The binder covers a patch of a bacterial glutathione S-transferase-like protein where a helix and the loop after it lie beside a shorter helix and a strand. Arginines and a tryptophan line the first helix, and aliphatic side chains fill much of the adjoining surface.

Target: MSKQRLYHLCARDAWRAAASQGRYEGSALDRSDGFIHCSTLEQVEATANRFFAGRTDLVLLTINPARIDGDLRWEAAASRDGELFPHVYGVLPLEAVLSAETWQPDRDGLFRLSVTDDTPL

Starting nanobody: QVQLQESGGGLVQAGGSLRLSCAASGSISSLTAVGWYRQAPGKQRELVAVIFLNWIDYADSVKGRFTISRDNAKNTVYLQMDSLRPEDTAVYYCNAIRARGKAKKYWGQGTQVTVSS

Computed backbone of the complex, before any changes:
């Protein structure tokens, strides 16, 4: 079975701090909920537009799930019609992050993926 | 074990340029993040610039004037500082993170930059 990349959206300032400190524990919302909110490739664009529309400070993290030390669970999100989303319980190891990319909305204020890498891990 | 050594600091007039170098004793290709901090007298150390893999970010106070880069072949990280201001006067520190397994942080000893008006 091929493994797919996971994706996480975070604020530029939060990621800059984590990248410089060597530790990422999630956004304020992640910490309040008790897990880091992630998406599949098919979910991430809709998530960005639903919850982060118009934001100019987003960083898109690409994650290798095989490098997550914590517990990875697929759980229903009440706000998303019961669709299952990947949740990371615990700290996200920086070695699990394959890339970080600043993600700006288009002139319409919408986020659109322009380049994708869906090669199985 | 990684050891970091900064160089390139000195005295420069406002509007001038300096290029800081941070030489690593081990391969920097194994370092997930590298960055520059600075600390002025009586102030807290602040992040100036960071590279994480291919992602680069800067403190707002230096954006457009400073450029961070890395040269893996030379095991060196650079900070090109242009349009220098007296407010840039500080000790500049190189920092690196190896995120294999348990993340490890490495610091240089610092290099003084003094910008005269």
């Amino acid at each position: 079975m091929s493994k797919q990349r996971l994706y996480h959206l975070c604020a530029r300032d939060a990621w800059r701090a984590a990248a410089s400190q060597g530790r990422y524990e999630g956004s304020a919302l992640d910490r309040s909920d008790g897990f880091i909110h992630c998406s599949t490739l098919e979910q991430v664009e809709a998530t960005a537009n639903r919850f982060f529309a118009g934001r100019t400070d987003l960083v898109l993290l690409t994650i290798n799930p095989a490098r997550i030390d914590g517990d990875l669970r697929w759980e229903a999100a009440a706000s998303r019609d019961g669709e299952l989303f990947p949740h990371v319980y615990g700290v996200l190891p920086l070695e699990a992050v394959l890339s970080a990319e600043t993600w700006q909305p288009d002139r319409d204020g919408l986020f659109r993926l322009s380049v994708t890498d869906d090669t199985p891990l | 074990q990684v050891q970091l050594q900064e160089s390139g600091g000195g005295l420069v007039q406002a509007g001038g340029s300096l290029r800081l170098s941070c030489a690593a004793s081990g391969s920097i290709s194994s370092l997930t993040a590298v960055g520059w901090y600075r600390q002025a007298p009586g102030k807290q150390r602040e992040l100036v610039a960071v590279i994480f893999l291919n992602w680069i970010d800067y403190a707002d106070s230096v954006k457009g004037r400073f450029t961070i880069s890395r040269d893996n072949a030379k095991n060196t990280v650079y900070l090109q500082m242009d349009s220098l201001r007296p407010e840039d006067t500080a000790v500049y520190y190189c920092n690196a993170i190896r995120a294999r397994g348990k993340a490890k942080k490495y610091w240089g000893q610092g290099t003084q930059v003094t910008v005269s008006s």

Residues are numbered sequentially along each chain, not by an antibody scheme, and all mutations are in the binder. Every structure and binding effect described here comes from computation, not experiment.

At the outset, the binder's CDR2 places F52 and W55 around target W15, while D57 pairs with target R12 and R16. CDR3 lies across target S20, Q21, G22, L94 and E95. Each mutant is built on and compared with the current lead, initially this starting design.

The mutant F52L with L53F has weaker predicted binding. Leucine at 52 keeps target W15 and A19 but no longer reaches L94, V97 or A100. The new F53 takes over target L94 and V97 and touches W15, giving up L98. Shifting the ring along the loop apparently does not restore the original fit.

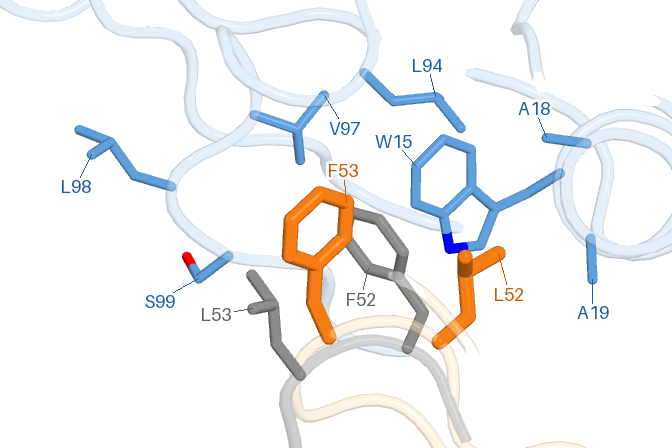
F52L and L53F near target W15, A19, L94 and V97, with old side chains gray, new ones orange and target residues blue. Throughout, dashed lines are the polar contacts of just the one model drawn; only those that persist from model to model count as bonds in the text.

With F52Y and D57T, predicted binding is far weaker, and no reliable complex emerges. Tyrosine adds a hydroxyl to a ring in nonpolar surroundings, and threonine removes the charge that paired with target R12 and R16. Either could be responsible.

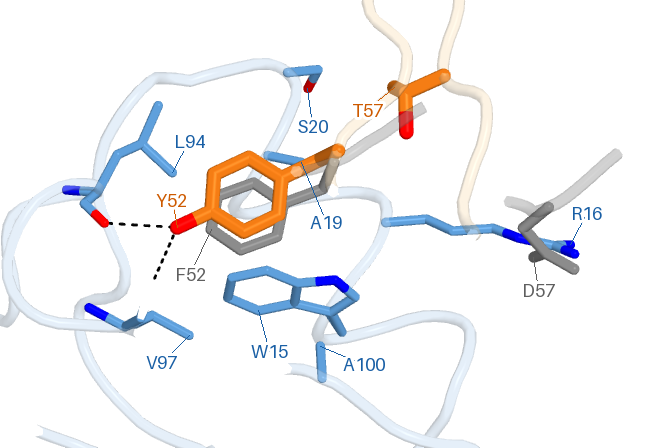
The F52Y and D57T mutant, with target W15, R16, A19 and L94.

W55D with N95D also gives far weaker predicted binding, leaving the binder's placement uncertain. W55 had packed against target W15, R16, V59, A100 and E101 and hydrogen-bonded to T102, a span that aspartate cannot cover. Binder N95 only grazed target S20, so the tryptophan seems the likelier loss.

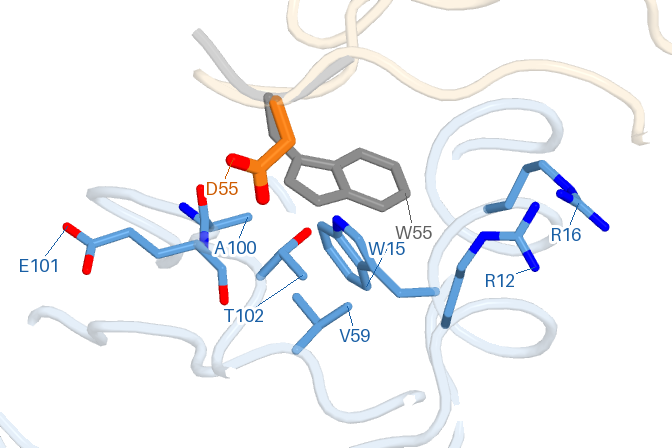
W55D laid onto the earlier design's pose, near target W15, R16, V59 and T102.

Predicted binding is stronger with I56T and K104E, and this mutant becomes the current lead. Neither position holds a steady target contact before or after. Elsewhere, binder T32 gains target L94 and binder L53 loses target L98, but these shifts do not clearly explain the gain.

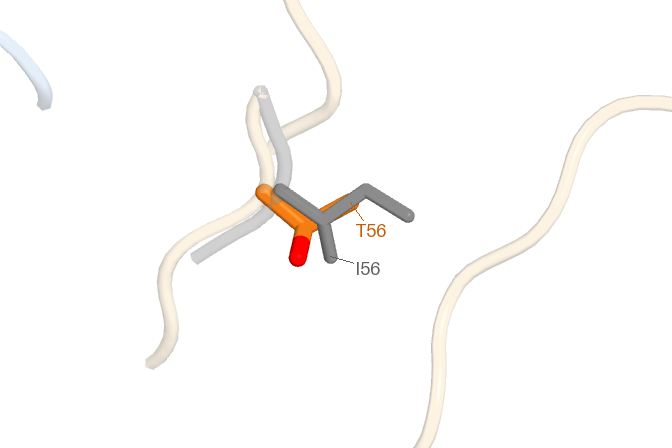
I56T, with no target residue close enough to be drawn.

I97F and R100K together make predicted binding far weaker. In CDR3, I97 rested on target G22, and phenylalanine spreads onto S20 and Q21 as well. Position 100 still only brushes target E95. Binder T32, F52 and K105 lose their contacts with target L94, A19 and Q21, respectively, suggesting that the ring props the interface apart.

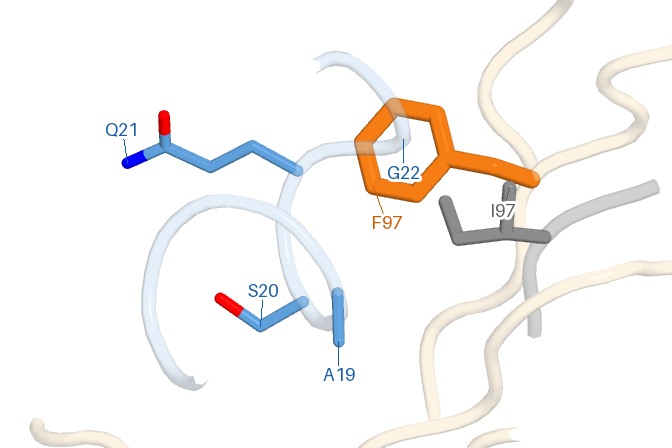
I97F beside target A19, S20, Q21 and G22.

For L53M with G101A, predicted binding is weaker. Methionine packs on target L98, which leucine only skimmed. However, alanine loses the backbone hydrogen bond from binder G101 to target E95, and binder F52 leaves target A19. The added packing may not cover these losses.

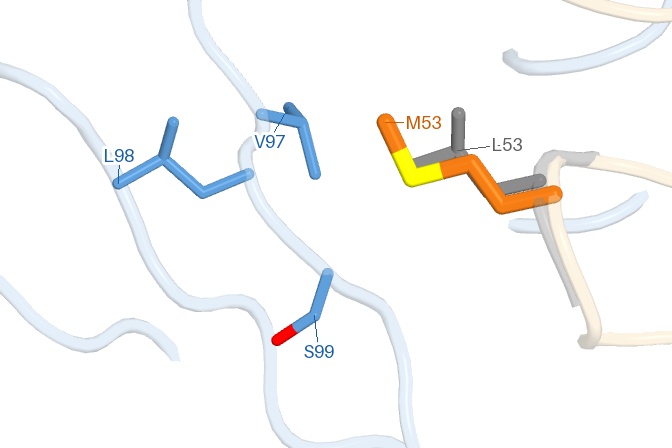
L53M beside target V97, L98 and S99.

The pair V50D and R100L yields far weaker predicted binding, in a different pose. D50 replaces packing on target R16 with a salt bridge, and L100 moves from the edge of target E95 to W15, V97 and S99. Both contacts make chemical sense, but they belong to a rearranged complex.

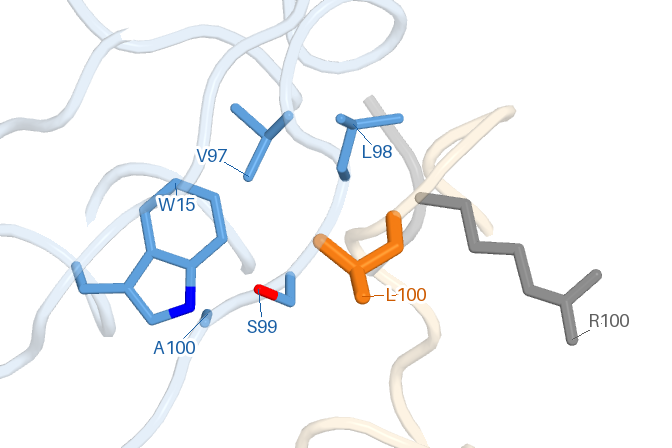
R100L near target W15, V97 and S99, with the old binder laid onto the new pose.

Combining I97Q with G101H leaves predicted binding far weaker. Glutamine hydrogen-bonds to the backbone of target S20 and packs along S20, Q21 and G22, while histidine loses the bond to target E95 and finds no steady partner. Binder F52 again parts from target A19, so gains at 97 may come at the expense of the fit nearby.

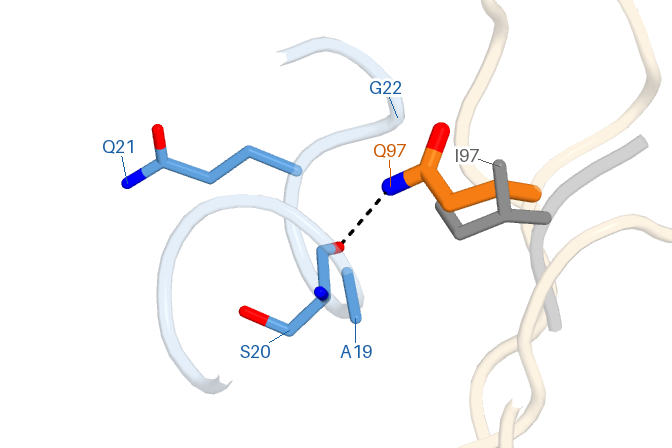
I97Q beside target S20, Q21 and G22.

W55I with I97H is predicted to bind far more weakly, and no trustworthy pose is found. Isoleucine is hydrophobic but lacks tryptophan's broad face and the ring NH that could bond to target T102. Histidine meanwhile puts a ring against target G22. Their effects cannot be separated.

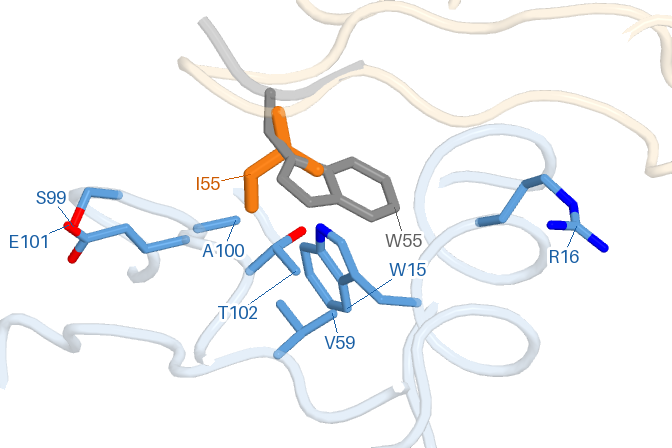
W55I laid onto the earlier design's pose, near target W15, R16, V59 and T102.

Weaker predicted binding follows A33N and R100H. In CDR1, asparagine exchanges alanine's packing on target A19 for a hydrogen bond to its backbone, and position 100 stays marginal to target E95. Binder T32 loses target L94, and binder Y58 loses its backbone bond to target R16, perhaps because the larger residue needs room.

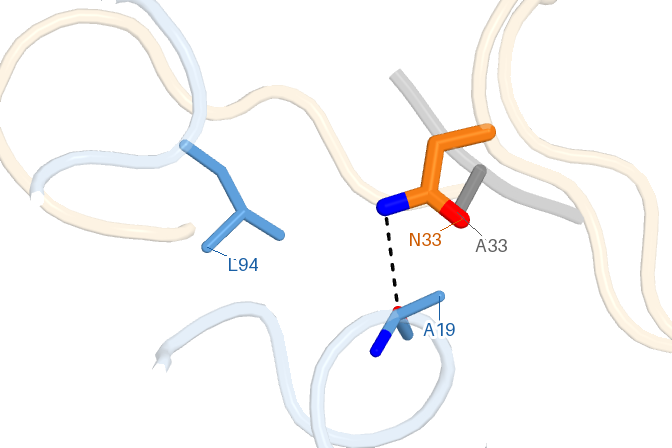
A33N beside target A19 and L94.

When I97F is paired with G101Y, predicted binding is far weaker. F97 again spans target S20, Q21 and G22, and tyrosine gives up the bond to target E95 without a replacement. Both I97F mutants separate binder F52 from target A19, which supports the idea of crowding, although neither isolates the mutation.

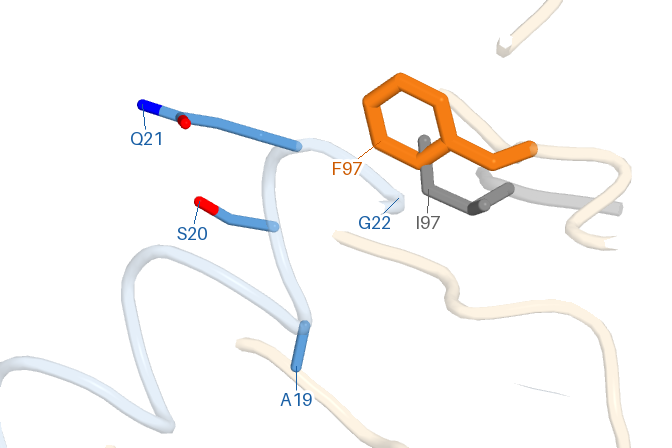
I97F against target A19, S20, Q21 and G22.

Y58G with R100S leaves predicted binding essentially unchanged, so the current lead is retained. Position 58 bonds to target R16 through its backbone, which glycine can still do, and serine gives up only a glancing contact with target E95. Binder V50 and I97 pick up target S20 and L94, respectively. Neither original side chain seems essential here.

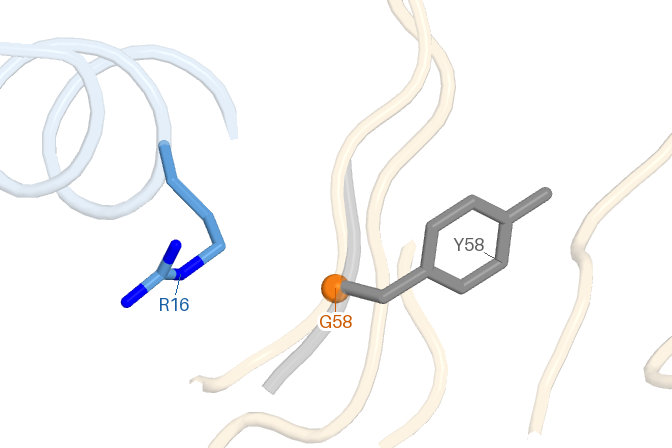
Y58G beside target R16.

Predicted binding is weaker for Y58F with A99V. F58 keeps the backbone bond to target R16 and adds one to R12. In CDR3, valine trades alanine's packing on target L94 for G22 and E95. Since position 58 appears tolerant, the branched valine is the more plausible cause.

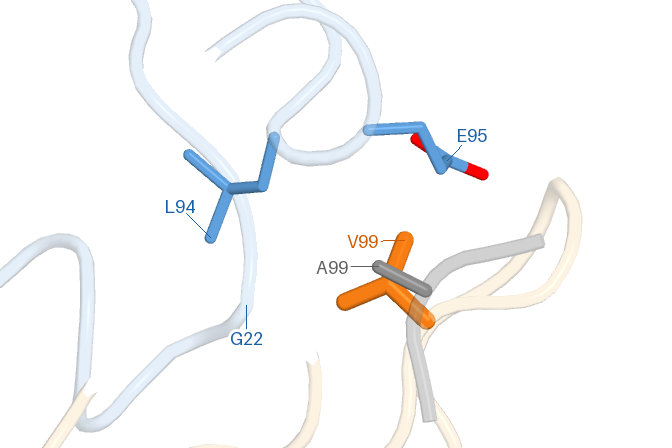
A99V among target G22, L94 and E95.

L53T and D57F give far weaker predicted binding and no dependable complex. L53 was only loosely against target V97, L98 and S99. D57, though close to the like-charged target D13, formed salt bridges with R12 and R16 that phenylalanine cannot make. Losing them is a likely contributor.

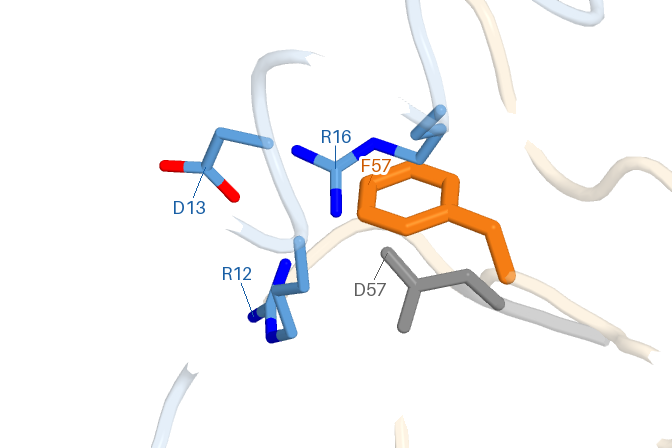
D57F laid onto the earlier design's pose, near target R12, D13 and R16.

With L53T and A99K, predicted binding is again far weaker, and the pose is unresolved. Lysine puts a long, charged side chain where alanine sat against target L94, and may not fit. Because L53T is common to this mutant and the preceding one, it could also be harmful.

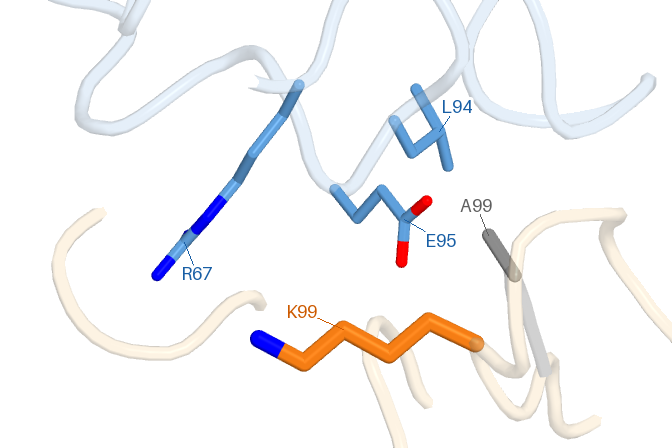
A99K near target R67, L94 and E95.

G101R with A103V makes predicted binding stronger, and the pair is carried into the current lead. Valine keeps alanine's contact with target G22 while offering more nonpolar surface. Arginine loses the backbone bond to target E95 and has no steady partner, and binder T32 and Y58 lose target L94 and R16, respectively. The contacts leave the gain unexplained, but suggest that glycine's bond is dispensable.

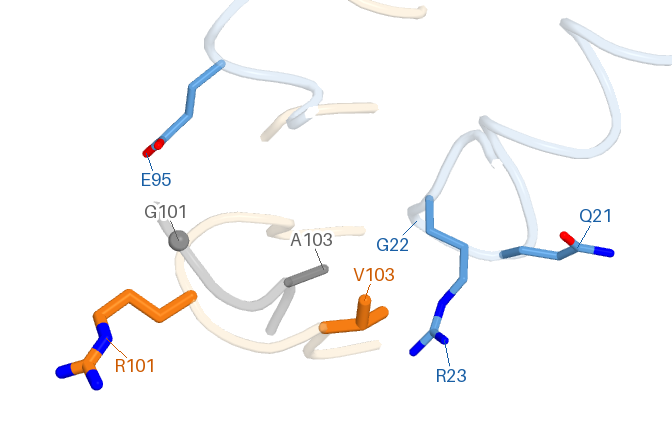
A103V and G101R near target Q21, G22, R23 and E95.

The mutant T32N with A99S has stronger predicted binding and becomes the current lead. N32 packs on target L94, which threonine hardly reached. Where alanine simply rested on target G22, serine packs on G22 and L94, hydrogen-bonds to both backbones, and adds a main-chain bond to E95. Binder F52 shifts from target A18 and A19 toward V97, as binder V50 takes up A19. A small hydroxyl plausibly suits this narrow site, though the two mutations share the credit.

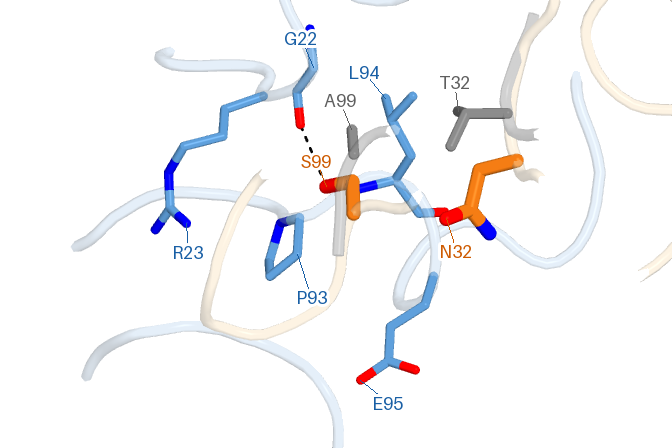
A99S and T32N near target G22, L94 and E95.

This design is the best overall, with far stronger predicted binding than the start and a confidently modelled interface. It carries T32N, I56T, A99S, G101R, A103V and K104E. In its model, binder R100 forms a salt bridge with target E95, and binder R101 forms one with target D69 while bonding to the backbone of I68.

Final nanobody: QVQLQESGGGLVQAGGSLRLSCAASGSISSLNAVGWYRQAPGKQRELVAVIFLNWTDYADSVKGRFTISRDNAKNTVYLQMDSLRPEDTAVYYCNAIRSRRKVEKYWGQGTQVTVSS

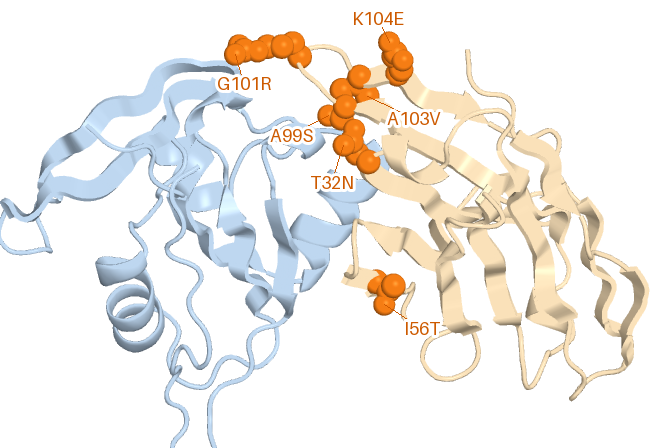
The whole final complex, with the target pale blue, the binder pale orange and side chains that differ from the start as orange spheres.

The predictions favor a binder that keeps its CDR2 core: phenylalanine at 52 against target W15, L94 and V97, tryptophan at 55 reaching from target R16 to T102, and aspartate at 57 facing target R12 and R16. In CDR3, they favor compact side chains around target G22 and L94, namely isoleucine at 97, serine at 99 and valine at 103, supported by asparagine at 32 in CDR1. Arginines at 100 and 101 can meet the target's acidic edge at E95 and D69, while the side chain at 58 appears to matter little.

The predictions disfavor rings or glutamine at 97, side chains larger than serine at 99, aspartate at 50, asparagine at 33 and replacements for leucine at 53. All of these mutations came in pairs, so each preference is an inference, and added contacts repeatedly accompany weaker predicted binding when existing ones are displaced.